A surface that mixes leucines, an isoleucine and a tyrosine with lysine, arginine, aspartate and asparagine poses an awkward problem: a binder has to cover the greasy side chains without stranding the polar ones. Here that surface was a largely helical patch on a response regulator from Eubacteriales (possibly just one domain of it), and the binder was an antibody Fv. All structures and changes in binding were computed from modelled interfaces, not measured.

Target: MNILVIDNDPAELERLTACLQEKGADVKVTAFTDPLLAVKYGYNNPVDVVYAKTDMRGLGGEDVARLLRNIHPDIRIELQDT

Starting Fv: VH: EVQLVESGGGLVQPGGSLRLSCAASEFTFSSYHMSWVRQAPGKGLEWVSVITNLGVTYYADSVKGRFTISRDNSKNTLYLQMNSLRAEDTGVYYCARDDELYLGYWGQGTLVTVSS VL: DIQMTQSPSSLSASVGDRVTITCQASQDIGKIFNWYQQKPGKAPKLLIFDGSTLQTGVPSRFSASGSGTDFTFTISSLQPEDIATYYCHQGFSRPTTFGQGTRLEIK

Structure prediction before any mutation:
């Protein structure tokens, strides 16, 4: 399962990444502080689930979700408010 | 280098049909979204349609219901079926590789003229 | 739909001049903003993507800046081969849209 995690705050990104990696050995977590780089990653790579902060600099989590669904129509989106 | 070559343009009467083709090479065609963009004589660029790498389609409102975008990944070919053509559809039609955020590579275009 | 308003619509300059073209988006689009060059009788060519990143092979005299709604494209020293129409473009939302173009001529 390929998981993409996006949060401008590196400390919160690291905490969520560690949490998600503990879900199982078949989980691959890829993390970005820059939402634009995350969208570009998703264009070229498999992504099953996205965890994205709703409010981010440059590109908010809802816009990330919309752009990634253009690439991965069945992608699961988990917006984070904190 | 990415190569895109359009064909199938020509002169057609209003209400007529044309099918455009775009032959792609020098990249993994099946991995990319593909778009059509048109340009009326002396005018700017207008996005027409996209087909995703998974076959999902989107259209500009001006062509919706009249144009159909499709692809054949086994032939590395993009198509645009244009039905019920109008004079305002006249222009050069470009095939472009769509990197979602920008249109990275363009063909040289094929001219479509819709005139009585 | 996101409207892209480009200025000026045409411009004449001498070789060696600094040329500036501006574009304004009708809403905040971050850096999902691109510039294309179209030489007479030719297809458009991507010059700059993601607001400021030069495409491979594009000379360093071309640059761009901006984020949000206001964007600037610059040619630091105009060359004869830069005669073209320049288009700004947003990839933020479908339908993707272009500015109306700036026709650049050499005096």
């Amino acid at each position: 399962m390929n998981i993409l995690v996006i949060d401008n705050d590196p400390a919160e990104l690291e905490r969520l990444t560690a949490c998600l990696q503990e879900k199982g050995a078949d989980v691959k977590v890829t993390a970005f502080t820059d939402p634009l780089l995350a969208v570009k990653y998703g264009y070229n790579n498999p992504v099953d689930v996205v965890y994205a902060k709703t409010d981010m600099r440059g590109l908010g989590g809802e816009d990330v979700a919309r752009l990634l669904r253009n690439i991965h129509p069945d992608i699961r989106i988990e917006l984070q408010d904190t | 280098e990415v190569q895109l070559v359009e064909s199938g343009g020509g002169l057609v009467q209003p209400g007529g049909s044309l099918r455009l083709s775009c032959a792609a090479s020098e990249f993994t065609f099946s991995s990319y979204h593909m778009s059509w963009v048109r340009q009326a004589p002396g005018k700017g660029l207008e996005w027409v349609s996209v087909i995703t790498n998974l076959g999902v389609t989107y259209y500009a409102d001006s062509v919706k219901g009249r144009f159909t975008i499709s692809r054949d990944n086994s032939k590395n070919t993009l198509y645009l079926q244009m039905n019920s053509l109008r004079a305002e559809d006249t222009g050069v039609y470009y095939c472009a590789r769509d990197d979602e955020l920008y249109l990275g590579y363009w063909g040289q275009g094929t001219l479509v003229t819709v005139s009585s | 739909d996101i409207q892209m308003t480009q200025s000026p619509s045409s411009l004449s300059a001498s070789v060696g001049d600094r040329v500036t073209i501006t574009c304004q988006a009708s809403q905040d689009i971050g850096k999902i903003f691109n510039w294309y060059q179209q030489k007479p009788g030719k297809a458009p060519k991507l010059l700059i993507f993601d607001g400021s990143t030069l495409q491979t092979g594009v000379p360093s005299r071309f640059s761009a800046s901006g984020s949000g709604t206001d964007f600037t494209f610059t040619i630091s020293s105009l060359q004869p081969e830069d005669i073209a129409t320049y288009y700004c473009h947003q990839g933020f939302s479908r339908p993707t849209t272009f500015g109306q173009g700036t026709r650049l001529e050499i005096k």

Numbering runs sequentially along each chain rather than by an antibody scheme. Binder residues are marked VH or VL, and unmarked ones belong to the target. Each variant was built on and compared with the current lead, initially the starting Fv.

VH E100V + VL I32F gave much lower predicted affinity. VH E100, in CDR-H3, had lain against Y43, L67 and I71, while VL I32, in CDR-L1, covered L36 and L59. The variant had no reliable pose, so its contacts were unknown. Branched valine or bulky phenylalanine may have fitted poorly despite the hydrophobic surroundings.

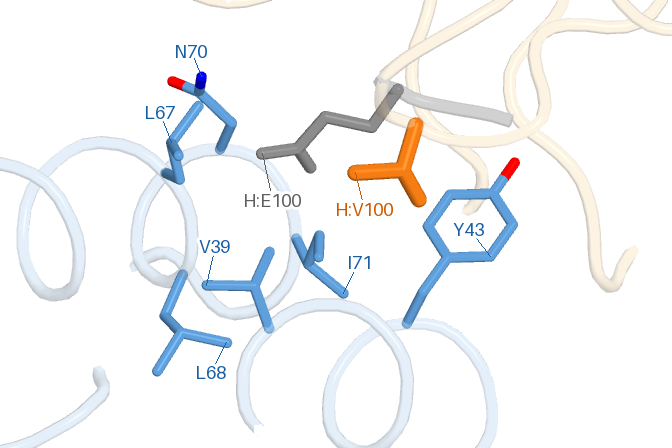
VH E100V overlaid on the earlier pose near Y43, L67 and I71, with the old side chain gray, the new one orange and target residues blue. Throughout, dashed lines are the polar contacts of just the one model drawn; the text follows the consensus of the predictions, so the two can differ.

With VH V56I + VL S93T, predicted affinity was lower. In CDR-H2, isoleucine turned a glancing contact with P73 into real packing, while threonine in CDR-L3 only grazed R66, as serine had. These contacts did not explain the loss.

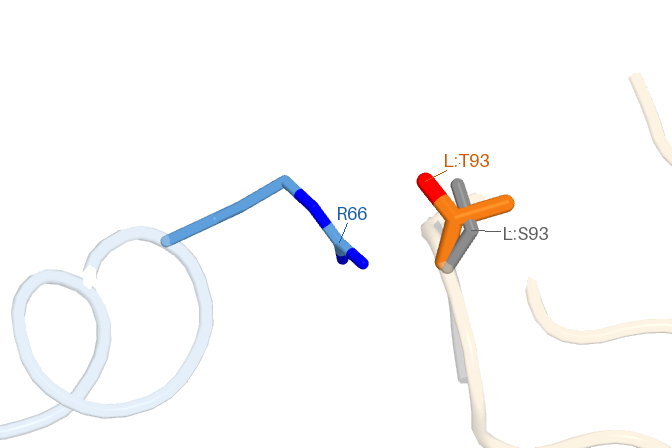
VL S93T beside R66.

VH N53Y + VL R94I was computed to be favorable and became the current lead. The CDR-H2 asparagine had only brushed I71, whereas tyrosine packed against both N44 and I71, plausibly because its ring reached farther. In CDR-L3, isoleucine gave up arginine's hydrogen bond to N70 but still rested against it.

The surroundings shifted too. VH Y58 gained packing and a hydrogen bond to the N70 backbone, and VH H33 bonded to the Y43 backbone. VH Y32 and VH D98 lost their Y43 contacts, and VH L101 left L67. Neither substitution could be credited alone.

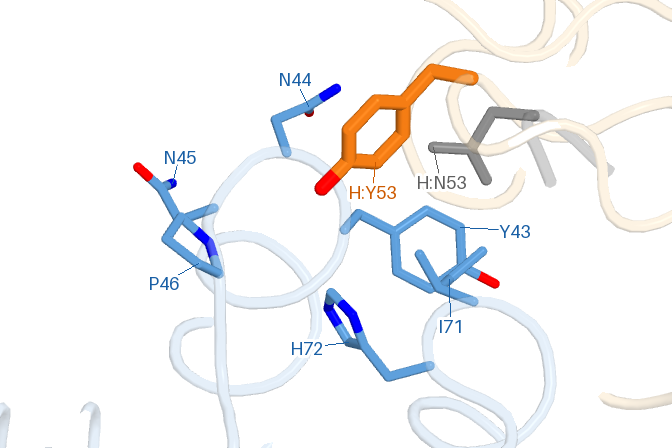
VH N53Y among Y43, N44, I71 and H72.

Predicted affinity fell sharply with VH Y58N + VH Y102D. Asparagine in CDR-H2 kept neither tyrosine's packing on N70 nor its hydrogen bond, probably being too short. In CDR-H3, VH Y102 had skimmed K40, and aspartate found no steady partner despite its complementary charge. VH D98 recovered its backbone bond to Y43, evidently too little to compensate.

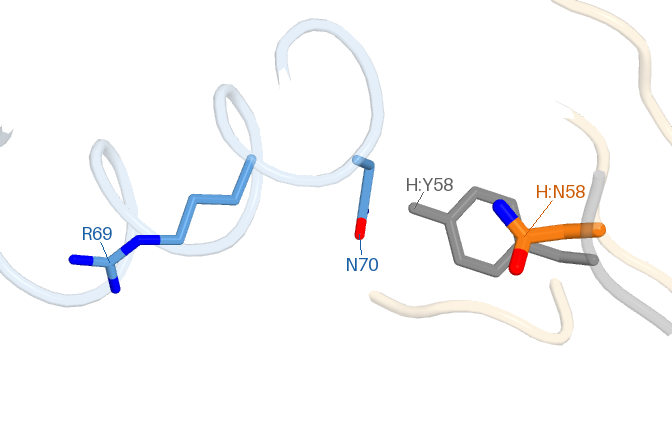
VH Y58N near R69 and N70.

VL G91D + VL F92R was computed to be strongly unfavorable, and no dependable pose emerged. In CDR-L3, VL G91 had sat just within reach of L67, while VL F92 packed against L59, D63 and R66 and bonded to R66 through its backbone. A carboxylate beside leucine, or a positive charge beside R66, could each have been costly.

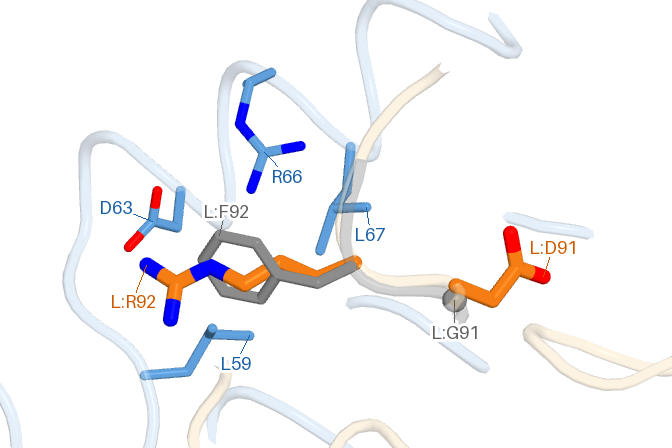
VL G91D + VL F92R overlaid on the earlier pose near L59, D63, R66 and L67.

For VL D50R + VL F92W, predicted affinity was far lower, with the binding mode unresolved. VL D50, in CDR-L2, had formed a salt bridge with K40, so arginine presumably replaced attraction with repulsion. Tryptophan may also have been too large for the space beside L59, D63 and R66.

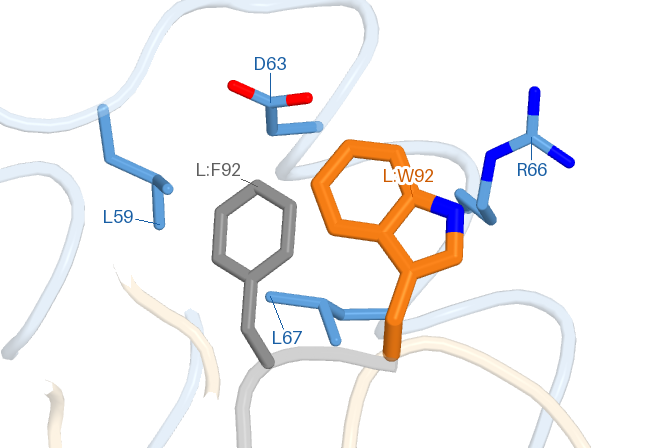
VL F92W near L59, D63, R66 and L67.

VL K31L + VL S93N raised predicted affinity and was carried forward. Neither lysine nor leucine at the CDR-L1 position held a steady target contact. Asparagine, however, hydrogen-bonded to R66, which serine and threonine had only grazed. Its amide offers an acceptor farther from the backbone, making it the likelier contributor, though it was never tested alone.

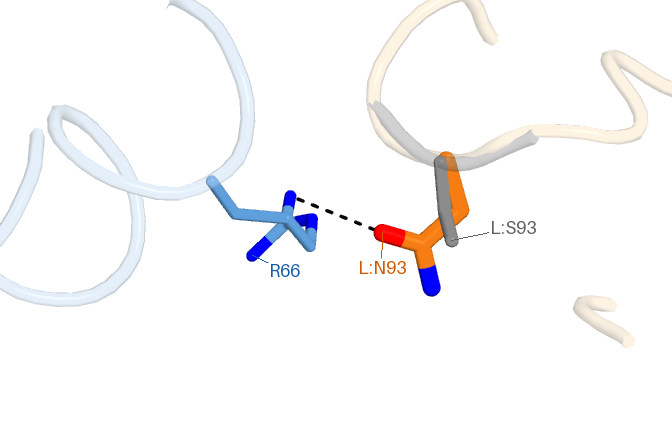
VL S93N beside R66.

VH Y53I + VL I32T came out with much lower predicted affinity and no trustworthy pose. It removed the ring lying against N44 and I71 and put a smaller, polar residue where isoleucine had covered L36 and L59. Either could have weakened the packing.

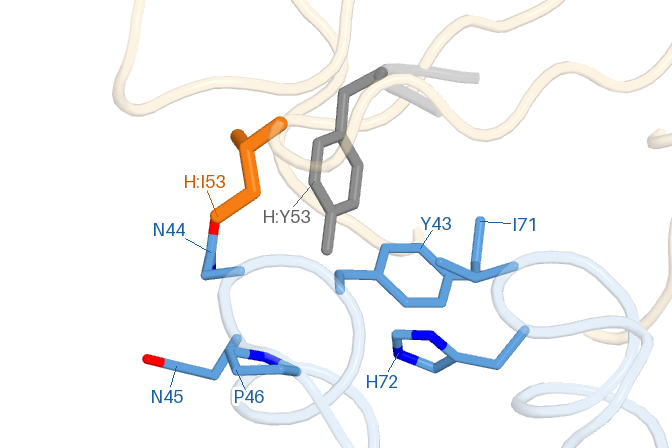
VH Y53I among Y43, N44, I71 and H72.

On its own, VL D50E was computed to be highly unfavorable. Glutamate kept the charge that had paired with K40, yet the model could not place the variant with confidence. One extra methylene apparently mattered, suggesting that this salt bridge depended on geometry as well as charge.

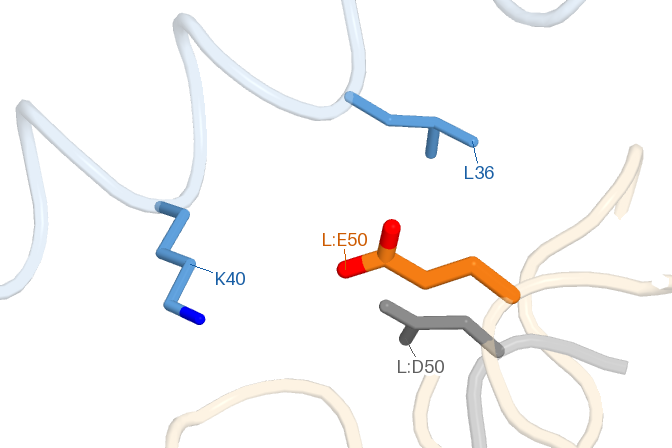
VL D50E near L36 and K40.

Predicted affinity dropped steeply for VH Y53V + VH L101I, which also lacked a convincing pose. Valine was probably too short to span N44 and I71 as tyrosine had. In CDR-H3, isoleucine kept leucine's size but moved the branch toward the backbone, perhaps spoiling the fit against Y43.

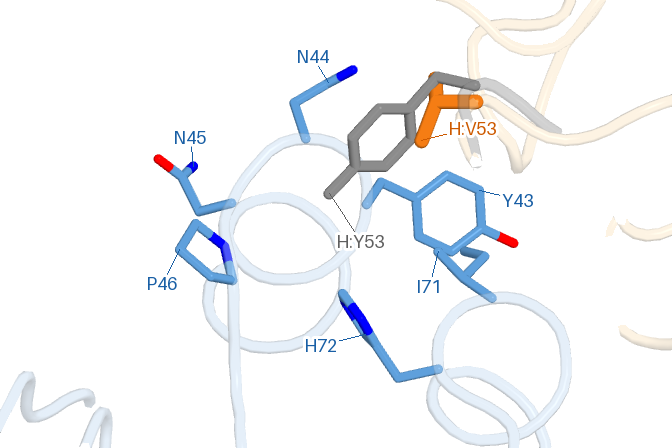
VH Y53V overlaid on the earlier pose near Y43, N44 and I71.

VH H33Q + VH Y53M lowered predicted affinity. Methionine still packed against N44 and I71 and reached Y43 too. In CDR-H1, though, histidine had packed against Y43 and I71 and bonded to the Y43 backbone, whereas glutamine made only faint contact with either. That pointed to the lost histidine, without clearing methionine.

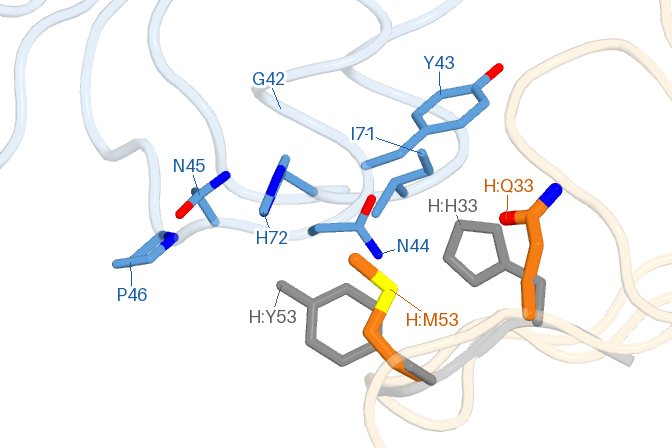
VH H33Q + VH Y53M around Y43, N44 and I71.

The pair VH Y58I + VL N93T was computed to be very unfavorable and yielded no firm pose. Both positions had supplied hydrogen bonds, to the N70 backbone and to R66 respectively. Isoleucine has no polar side-chain group, and threonine had earlier failed to bond to R66, so both were probably lost.

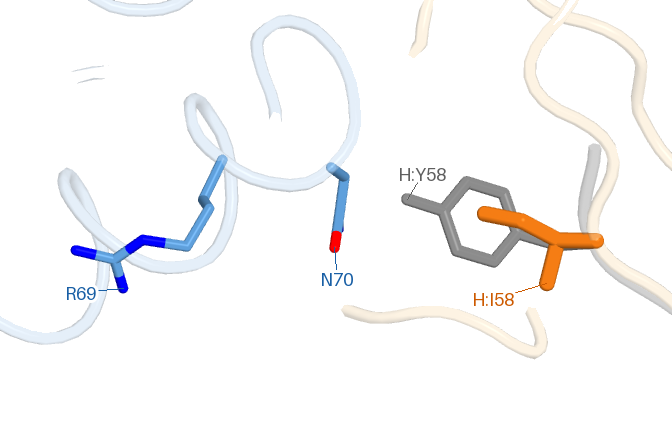
VH Y58I overlaid on the earlier pose near R69 and N70.

With VH Y102S + VL I32S, predicted affinity was much lower and the pose uncertain. Serine would cover little of L36 and L59 compared with isoleucine. VH Y102 had hardly met K40, but its ring may have supported the loop in ways that target contacts did not reveal.

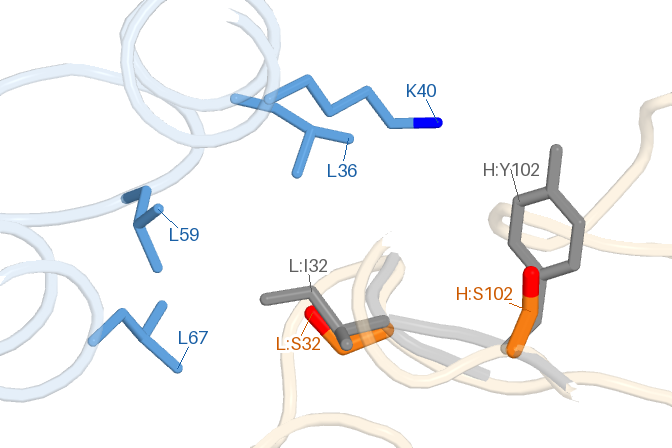
VH Y102S + VL I32S overlaid on the earlier pose near L36, K40, L59 and L67.

VH L101F alone caused a large fall in predicted affinity. Leucine had packed against Y43, and although an aromatic partner for tyrosine sounds reasonable, no credible pose resulted. The space likely suited leucine's shape better than a larger, rigid ring.

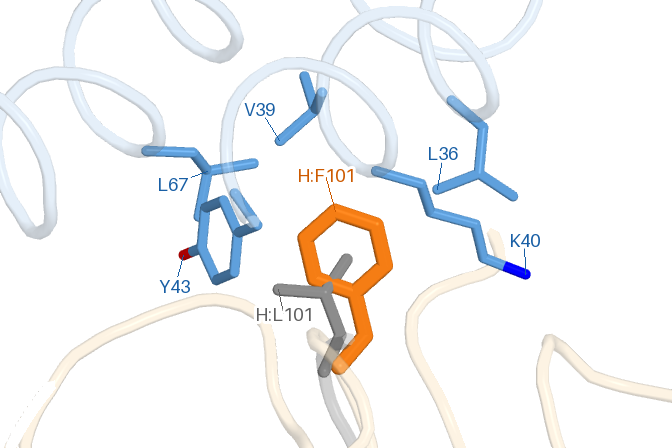
VH L101F near V39, K40, Y43 and L67.

VL G91A gave higher predicted affinity and became the current lead. Alanine, like glycine, made only marginal contact with L67, so contacts did not account for the gain. The methyl group may have steadied CDR-L3 by limiting backbone freedom.

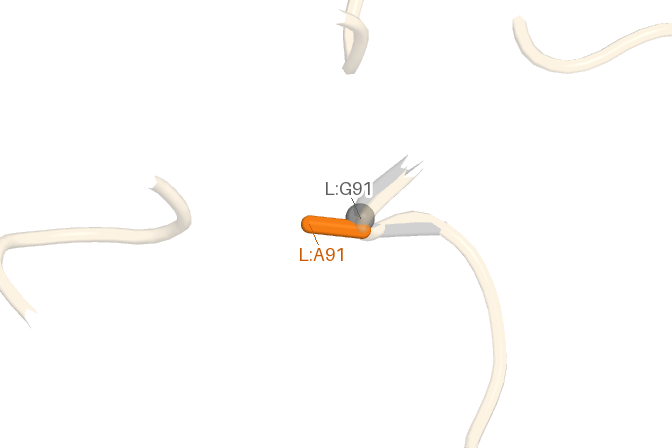
VL G91A, with no target residue close enough to be drawn.

That variant was the best overall, carrying VH N53Y + VL K31L + VL G91A + VL S93N + VL R94I. Its predicted affinity was far higher than that of the starting Fv, and its interface was modelled with confidence.

Final Fv: VH: EVQLVESGGGLVQPGGSLRLSCAASEFTFSSYHMSWVRQAPGKGLEWVSVITYLGVTYYADSVKGRFTISRDNSKNTLYLQMNSLRAEDTGVYYCARDDELYLGYWGQGTLVTVSS VL: DIQMTQSPSSLSASVGDRVTITCQASQDIGLIFNWYQQKPGKAPKLLIFDGSTLQTGVPSRFSASGSGTDFTFTISSLQPEDIATYYCHQAFNIPTTFGQGTRLEIK

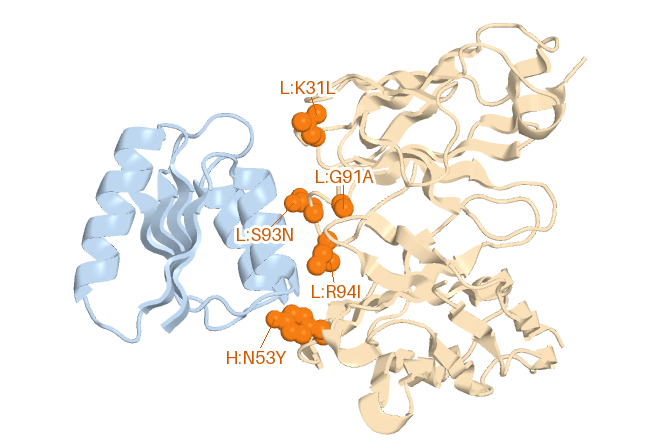
The final complex, with the target pale blue, the binder pale orange and side chains that differ from the start as orange spheres.

For this target, the predictions favored closely fitted packing combined with well-placed polar groups. Around Y43, N44 and I71, that meant histidine at VH 33, tyrosine at VH 53 and leucine at VH 101. N70 was served by VH Y58, with its hydrogen bond to the target backbone, and by VL I94. R66 was met by VL F92 and the amide of VL N93, with a small alanine next door at VL 91. K40 paired with the short acid VL D50 and ended up bonded to the backbone of VH E100, while VL I32 covered L36.

The clearest things to avoid were a longer acid at VL 50 and phenylalanine at VH 101, each computed to be unfavorable alone. On the weaker evidence of paired substitutions, the predictions also argued against shrinking the tyrosines at VH 53, 58 and 102, replacing VH H33 or VL I32, and putting charges at VL 91 and 92.